Our target is an ATPase from Streptomyces.

Target sequence: MHKYDVTVTTSASPEVVWKLLVDAASWPLWSKVDSLDTTRSVGLDPGGDDGVGAVRAFRTGRIVTGERLTEKVDRRLLAYEDAFNSSMHNYHAHIELKPTARSGTVIHWYGEYETSWLMGWVMPRYLQKFMQGMAQGLARYAEECQ

Starting minibinder sequence: QDEEDEDEDESEEEREEIALYIIYDINNKNGIGFNPEEIELFIQMLLDMDDEDIAEIAAEFASMA

A model of the two together, with the target as the first chain:
């Protein structure tokens, strides 16, 4: 069992951050993923408000992974699991939003996963840094949108 | 090779060679085959790491032998 856990703060409101999180098409604009793979995505919302059960497929480099939304609490929590992933299994992730006193947002992005013995040597270091970049990208881009 | 400055392409090629050596050595010592997707992902992750992270992994691997 491996974990990652990142926290960033942004001046953007929870509503602005939330709209980006639930819109799979926006993720390449702010995150470390390269593109949305619409061929392998399933059940995406045309209006950019993806619901529980949607599979959001993203390409990074040569790798495509799919994530299924499992829980959605408006402006507070988006949770997902692996739908397909060649390097991880039993992956569960949570993105929690909390408002700040100054109308900003604390983004807490954390997850747990299992991986092969080989990948266990690199994945914890890699994924922690990767997810830090994901959260920082969201924080910065959300500020530009408001 | 006697260059005063290294460019990113030369450093990346060196990292790729290190990654392939690590995978090859682990596989030979343990008799375990790795699937092609894992090898590709392992190499991609090493290419995205800094030199300090790679050195830590190499040291941990050496202690395993």
């Amino acid at each position: 069992m491996h974990k990652y856990d990142v926290t960033v703060t942004t001046s953007a409101s929870p509503e602005v951050v939330w709209k980006l999180l639930v819109d799979a098409a926006s993720w390449p604009l702010w995150s470390k993923v390269d593109s949305l793979d619409t061929t392998r995505s399933v059940g995406l919302d045309p209006g950019g408000d993806d619901g529980v059960g949607a599979v959001r497929a993203f390409r990074t480099g040569r790798i495509v992974t799919g994530e299924r939304l499992t829980e959605k609490v408006d402006r507070r929590l988006l949770a997902y699991e692996d739908a397909f992933n060649s390097s991880m299994h039993n992956y569960h992730a949570h993105i929690e939003l909390k408002p700040t006193a100054r109308s900003g947002t604390v983004i807490h992005w954390y997850g747990e996963y299992e991986t092969s013995w080989l990948m266990g040597w690199v994945m914890p270091r890699y994924l922690q840094k990767f997810m830090q970049g994901m959260a920082q990208g969201l924080a910065r881009y959300a500020e530009e949108c408001q | 090779q006697d260059e005063e400055d290294e460019d990113e392409d030369e450093s990346e090629e060196e990292r790729e060679e290190i990654a392939l050596y690590i995978i090859y050595d682990i596989n030979n010592k343990n008799g375990i085959g790795f699937n092609p997707e894992e090898i590709e992902l392992f190499i991609q992750m090493l290419l995205d790491m800094d030199d300090e992270d790679i050195a830590e992994i190499a040291a941990e691997f050496a202690s395993m032998a």

Every structure and outcome we look at is computed, with no laboratory measurement behind it.

## Variant 1: E37D, L41I, M64L

With E37D, L41I and M64L, predicted affinity for the target is maintained. On the binder's second helix, position 41 trades the target's Met119 for Ile63, Ser86 and Ser87, while position 37 makes no lasting contact either way. On the third helix, Leu64 meets the target's Trp121 just as methionine does. The starting design remains the current lead.

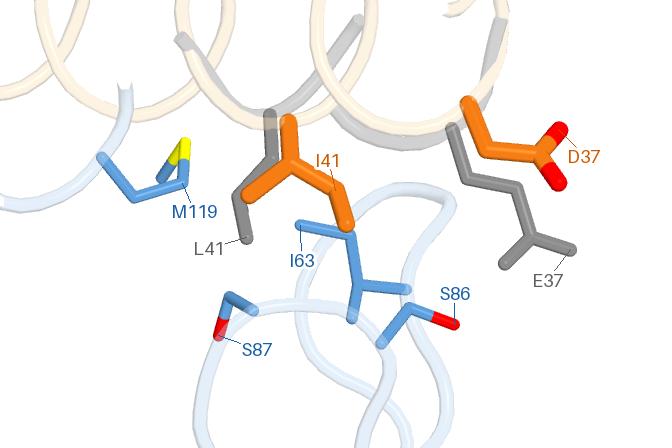
L41I and E37D with the target's Ile63, Ser86, Ser87 and Met119, showing old side chains in gray, new ones in orange and target residues in blue. Each close-up shows one of several predicted models, with close polar atoms joined by dashes; a bond that most other predictions lack is treated as absent in the text.

## Variant 2: F34V, E60D, M64L

If we engineer in F34V, E60D and M64L, the target is expected to find the binder much the same partner. In the current lead, loop residue Phe34 touches the target's Leu118, and Glu60, on the third helix, forms a salt bridge with its Arg125. The variant's placement is uncertain, so we cannot say what the shorter side chains do. We keep the lead.

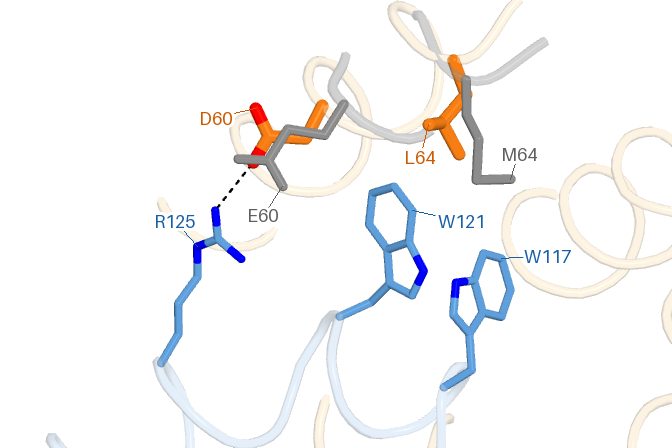
E60D and M64L with the target's Trp117, Trp121 and Arg125.

## Variant 3: E56P

Given E56P, the binder is predicted to bind no differently. Proline gives up Glu56's salt bridge to the target's Arg125 and can strain the third helix. That bridge may be dispensable, though we have no reliable model of the new contacts. The lead stays.

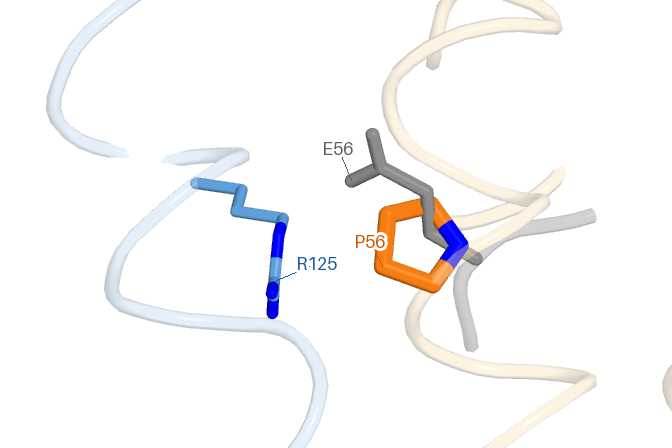
E56P with the target's Arg125.

## Variant 4: F34N, E37H, F42H, M45F

Following F34N, E37H, F42H and M45F, the target is predicted to be bound worse than by the current lead. The binder's Phe34, Phe42 and Met45 cover a greasy patch of the target: Leu118, Met119, Val122, Met123 and Tyr126. Polar side chains at 34 and 42 plausibly suit it poorly, but the arrangement is unresolved and we cannot single out any replacement. We discard them all.

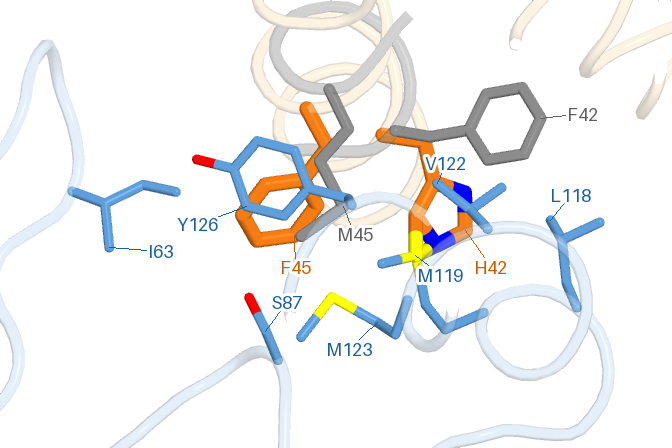
M45F and F42H with target residues including Leu118, Met119, Val122 and Tyr126.

## Variant 5: E38R, D48A, F61L

For E38R, D48A and F61L, the predicted direction of binding is downward. In the current lead's second helix, Glu38 hydrogen-bonds to the target's Ser116 and Asp48 rests against its Tyr126, while Phe61, on the third, only grazes its Trp121. Reversing the charge at 38 could disrupt that hydrogen bond, but this is inference, with no dependable placement to check. The lead is unchanged.

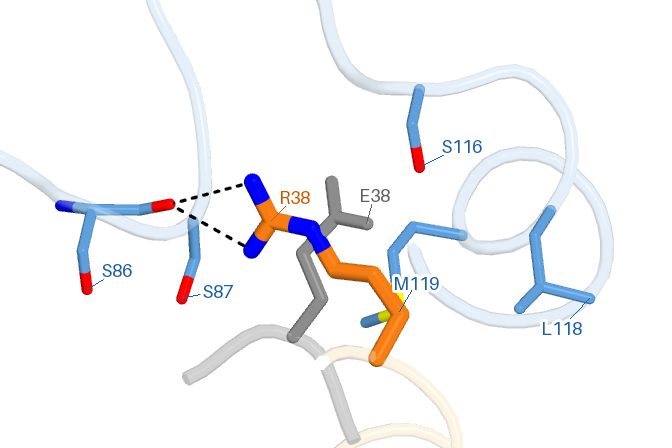
E38R with target residues including Ser116, Leu118 and Met119.

## Variant 6: F42I

Should we adopt F42I, the target is predicted to be held more tightly. Isoleucine touches the same target residues as phenylalanine: Leu118, Met119 and Val122. Around it, the binder's Ile26 gains the target's Leu118 and Trp121, and Leu41 gains Ser86, although Met49 loses Val122. A smaller, still hydrophobic side chain may let the surfaces settle together. This becomes the current lead.

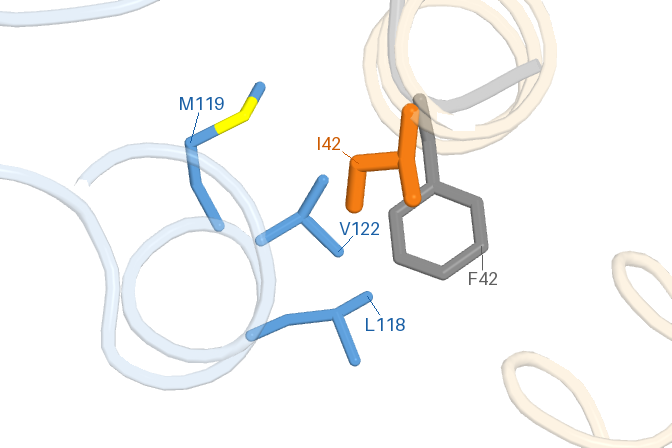
F42I with the target's Leu118, Met119 and Val122.

## Variant 7: Q44N, D53V, E60Y

The predicted affinity of the Q44N, D53V, E60Y variant falls sharply. The binder's Gln44 only brushes the target, but its Asp53 and Glu60, on the third helix, pair with the target's Lys129 and Arg125 respectively. Removing both negative charges beside those basic residues is a plausible cause, though the variant cannot be positioned reliably. We leave it behind.

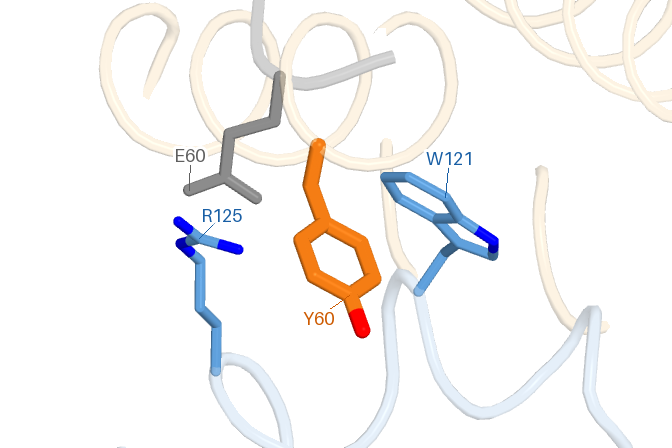
E60Y with the target's Trp121 and Arg125, the variant laid onto the earlier design's pose.

## Variant 8: E38M

If we build in E38M alone, the target is expected to find the binder a looser partner. Glu38 touches the target's Leu118 and hydrogen-bonds to its Ser116. Methionine could supply greasy contact, but is a poor hydrogen-bond acceptor. Although the new geometry is uncertain, the polar interaction seems to matter, and we retain Glu38.

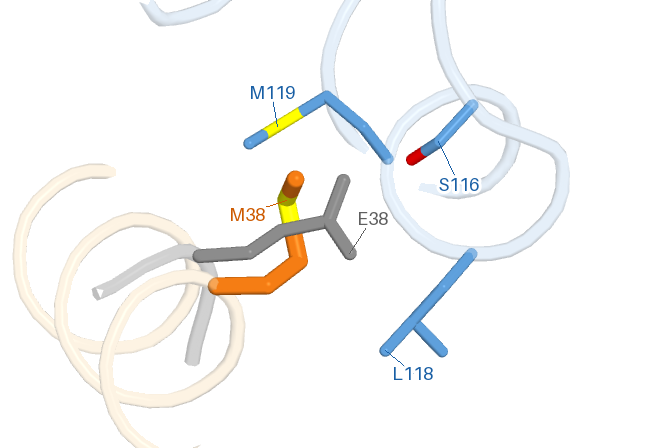
E38M with the target's Ser116, Leu118 and Met119.

## Variant 9: I26V, L46D, M64F

Given I26V, L46D and M64F, the binder is predicted to bind far worse. Its Ile26, on the first helix, and Met64 both touch the target's Trp117 and Trp121, while Leu46, on the second, lies against Val122. Burying aspartate beside that valine should be costly, making L46D a natural suspect, but it is not isolated and the modelled complex is unreliable. The lead stands.

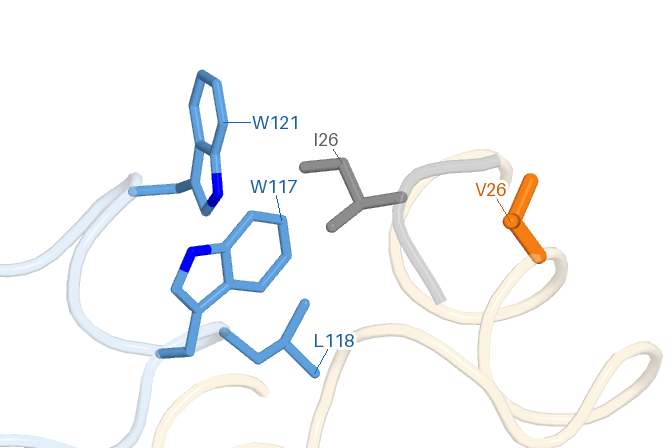
I26V with the target's Trp117, Leu118 and Trp121, the variant laid onto the earlier design's pose.

## Variant 10: I26V, I54F, E56A, F61L

Following I26V, I54F, E56A and F61L, the target is predicted to be bound better than by the current lead. Val26 keeps the target's Trp117 but loses Leu118 and Trp121. Leu61 preserves contact with Trp121, and position 54 has no consistent contact before or after. Ala56 surrenders the salt bridge to the target's Arg125, which the binder's Asp53 picks up, while Met49 loses touch with that arginine. These shifts do not clearly explain the gain. The whole set goes forward into the new lead.

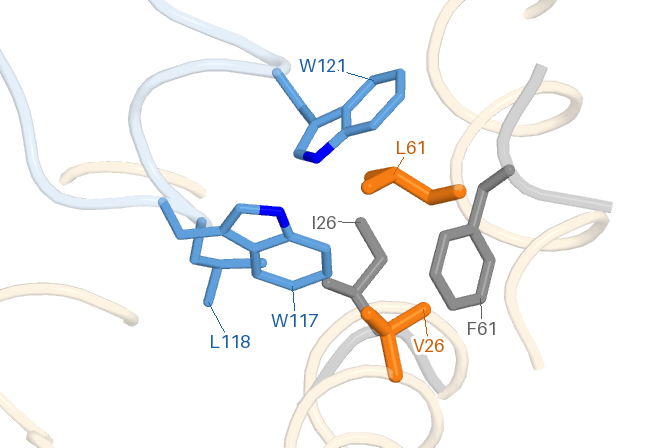
I26V and F61L with the target's Trp117, Leu118 and Trp121.

## Variant 11: E60D

For E60D alone, the predicted trend in binding is flat. The shorter acid loses the salt bridge to the target's Arg125 and touches Trp121 instead. So this bridge also looks expendable, at least with a negative charge still nearby. We keep Glu60.

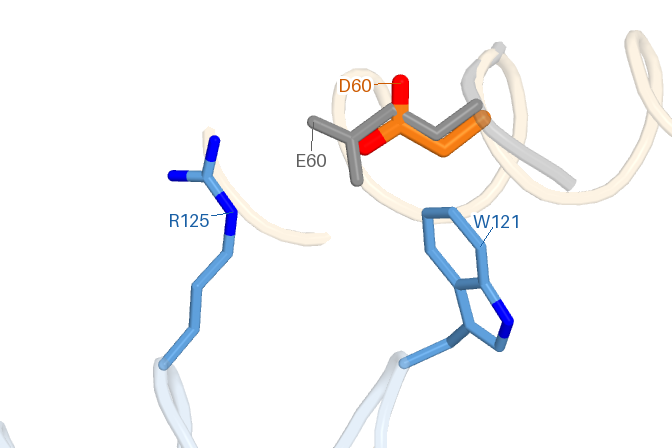
E60D with the target's Trp121 and Arg125.

## Variant 12: N30V

Should we adopt N30V, the target is expected to be held about equally tightly. On the first helix, asparagine and valine both lean against the target's Trp117, while elsewhere the binder's Asp48 loses Tyr126. Extra hydrophobicity here brings no evident benefit, and Asn30 stays.

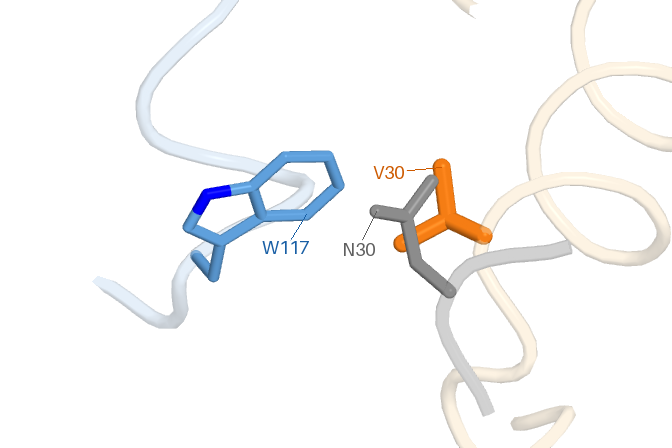
N30V with the target's Trp117.

## Variant 13: E38N

The E38N variant's predicted affinity decreases. Asparagine touches the target's Met119 but loses the hydrogen bond to Ser116, and the binder's Asp53 loses its bridge to Arg125. Taken with arginine and methionine at 38, this suggests that glutamate's reach and charge suit the site, and that polarity alone is insufficient. Glu38 remains.

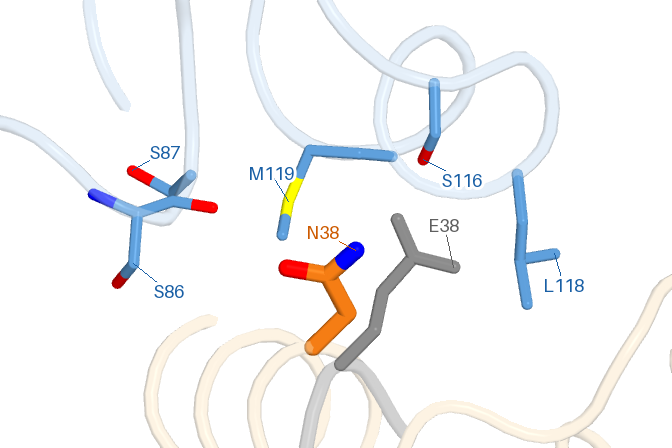
E38N with target residues including Ser116, Leu118 and Met119.

## Variant 14: I42W, M45A, L61F

If we engineer in I42W, M45A and L61F, the target is predicted to find the binder a much looser partner. Tryptophan may crowd the space where Ile42 meets the target's Leu118 and Met119. Alanine can hardly match Met45's spread from the target's Met119 to Tyr126, and position 61, beside Trp121, grows bulkier again. Without a trustworthy placement these remain hypotheses. We carry none forward.

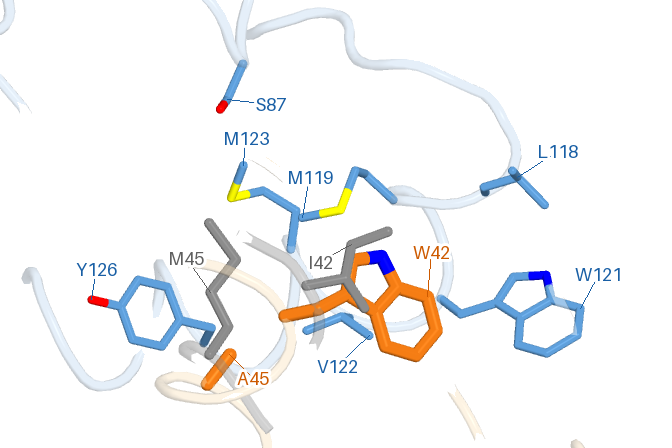
I42W and M45A with target residues including Leu118, Met119, Val122, Met123 and Tyr126.

## Variant 15: M45Y

Given M45Y, the binder is predicted to bind about as before. Tyrosine keeps the target's Met119, Met123 and Tyr126, loses Val122, and reaches Ile63 and Ser87, hydrogen-bonding to the serine. There is evidently room for a ring, but the new contacts may only offset what is lost. Met45 stays.

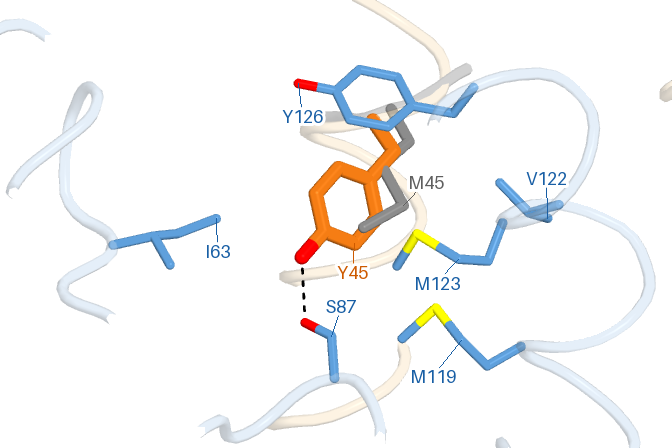
M45Y with target residues including Ile63, Ser87, Met119, Val122 and Tyr126.

## Variant 16: L41I, I57T, M64L

Following L41I, I57T and M64L, predicted binding is better than the current lead's. Ile41 keeps the target's Ile63 and adds Met119, and Leu64 holds on to Trp117 and Trp121. On the third helix, Thr57 still touches the target's Val122 and now hydrogen-bonds to Arg125, though the binder's Asp53 loses its bridge to that arginine.

Threonine, with both a methyl and a hydroxyl, seems suited to this boundary between greasy and charged surfaces. Recall that L41I and M64L bring no predicted gain in variant 1, but the background differs, so we cannot credit I57T alone. All three enter the lead.

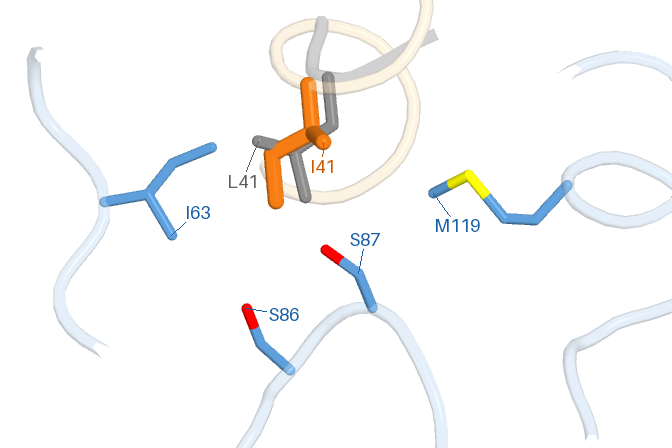
L41I with the target's Ile63, Ser86, Ser87 and Met119.

## Variant 17: I41W, I42W, M45F, D53Q

For I41W, I42W, M45F and D53Q, the predicted direction of binding is steeply downward. Large rings replace binder side chains that all meet the target's Met119, and glutamine removes the charge that pairs with its Lys129. Crowding is plausible, as is the lost salt bridge, but the structure is too uncertain to tell us. We keep the lead.

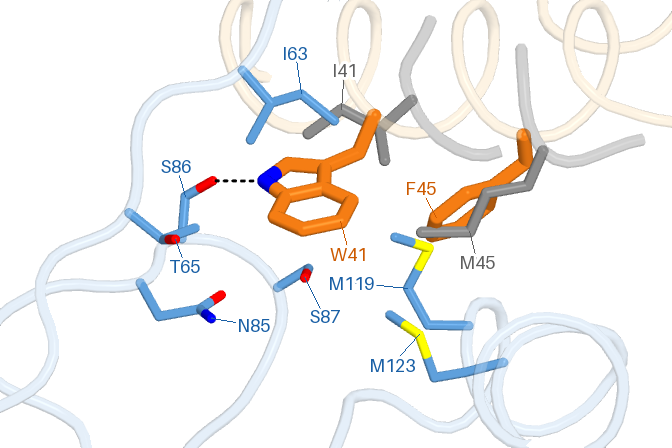
I41W and M45F with target residues including Ile63, Ser87, Met119 and Met123.

## Variant 18: Y21E

Should we adopt Y21E, the target is predicted to be held more tightly. Neither tyrosine nor glutamate at this first-helix position makes steady contact with the target. The binder's Leu61 does gain the target's Val122, so the effect may be indirect, but the contacts leave the cause open. We carry Y21E forward.

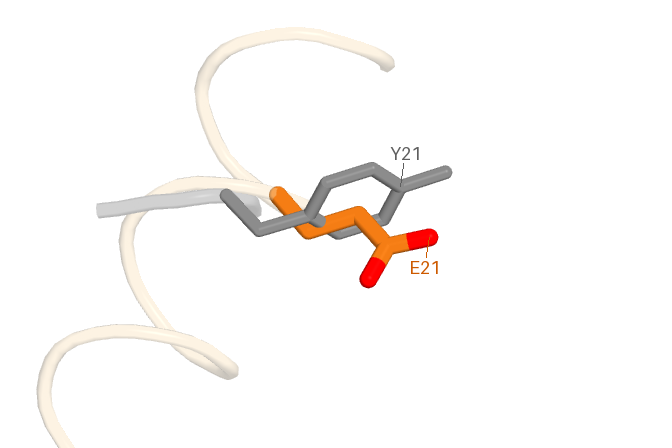
Y21E, with no target residue close enough to be drawn.

## What the target wants

Variant 18 is our best design overall, with a confidently modelled interface and far better predicted binding than the start. It carries Y21E, I26V, L41I, F42I, I54F, E56A, I57T, F61L and M64L.

Final sequence: QDEEDEDEDESEEEREEIALEIIYDVNNKNGIGFNPEEIEIIIQMLLDMDDEDFAATAAELASLA

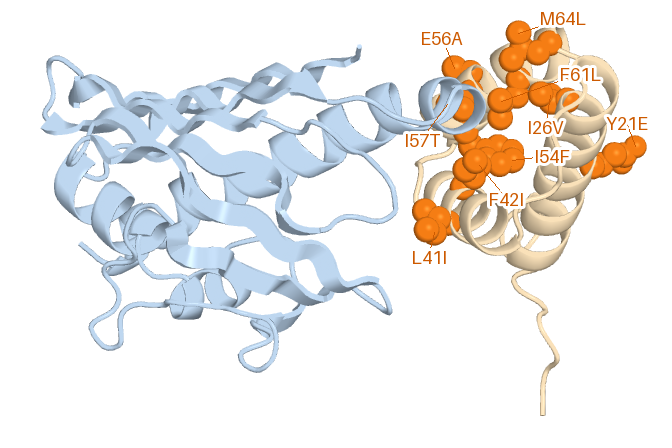
The whole final complex, with the target in pale blue, the binder in pale orange and side chains that differ from the start as orange spheres.

The predictions favor moderately sized hydrophobic side chains against the target's helical surface from Trp117 to Tyr126. The binder's Ile41, Ile42, Met45 and Leu46 cover the middle, and its Val26, Leu61 and Leu64 meet the tryptophans. Isoleucine over phenylalanine at 42 is the clearest single lesson there, while 45 accepts methionine or tyrosine.

Around that patch, they favor polar partners: above all the binder's Glu38 for the target's Ser116, with Asp53 near Lys129 and Thr57 near Arg125 supported only by grouped replacements. The binder's Glu40 and Asp50 also pair with the target's Arg62 and Lys129, but go untested. The salt bridges from 56 and 60 each appear dispensable, and away from the interface, glutamate is preferred to tyrosine at 21.

Finally, the predictions argue against replacing Glu38 and, more tentatively because the changes come in groups, against tryptophan at 41 or 42, alanine at 45, polar residues at 42 or 46, and stripping the acids from 53 and 60 together.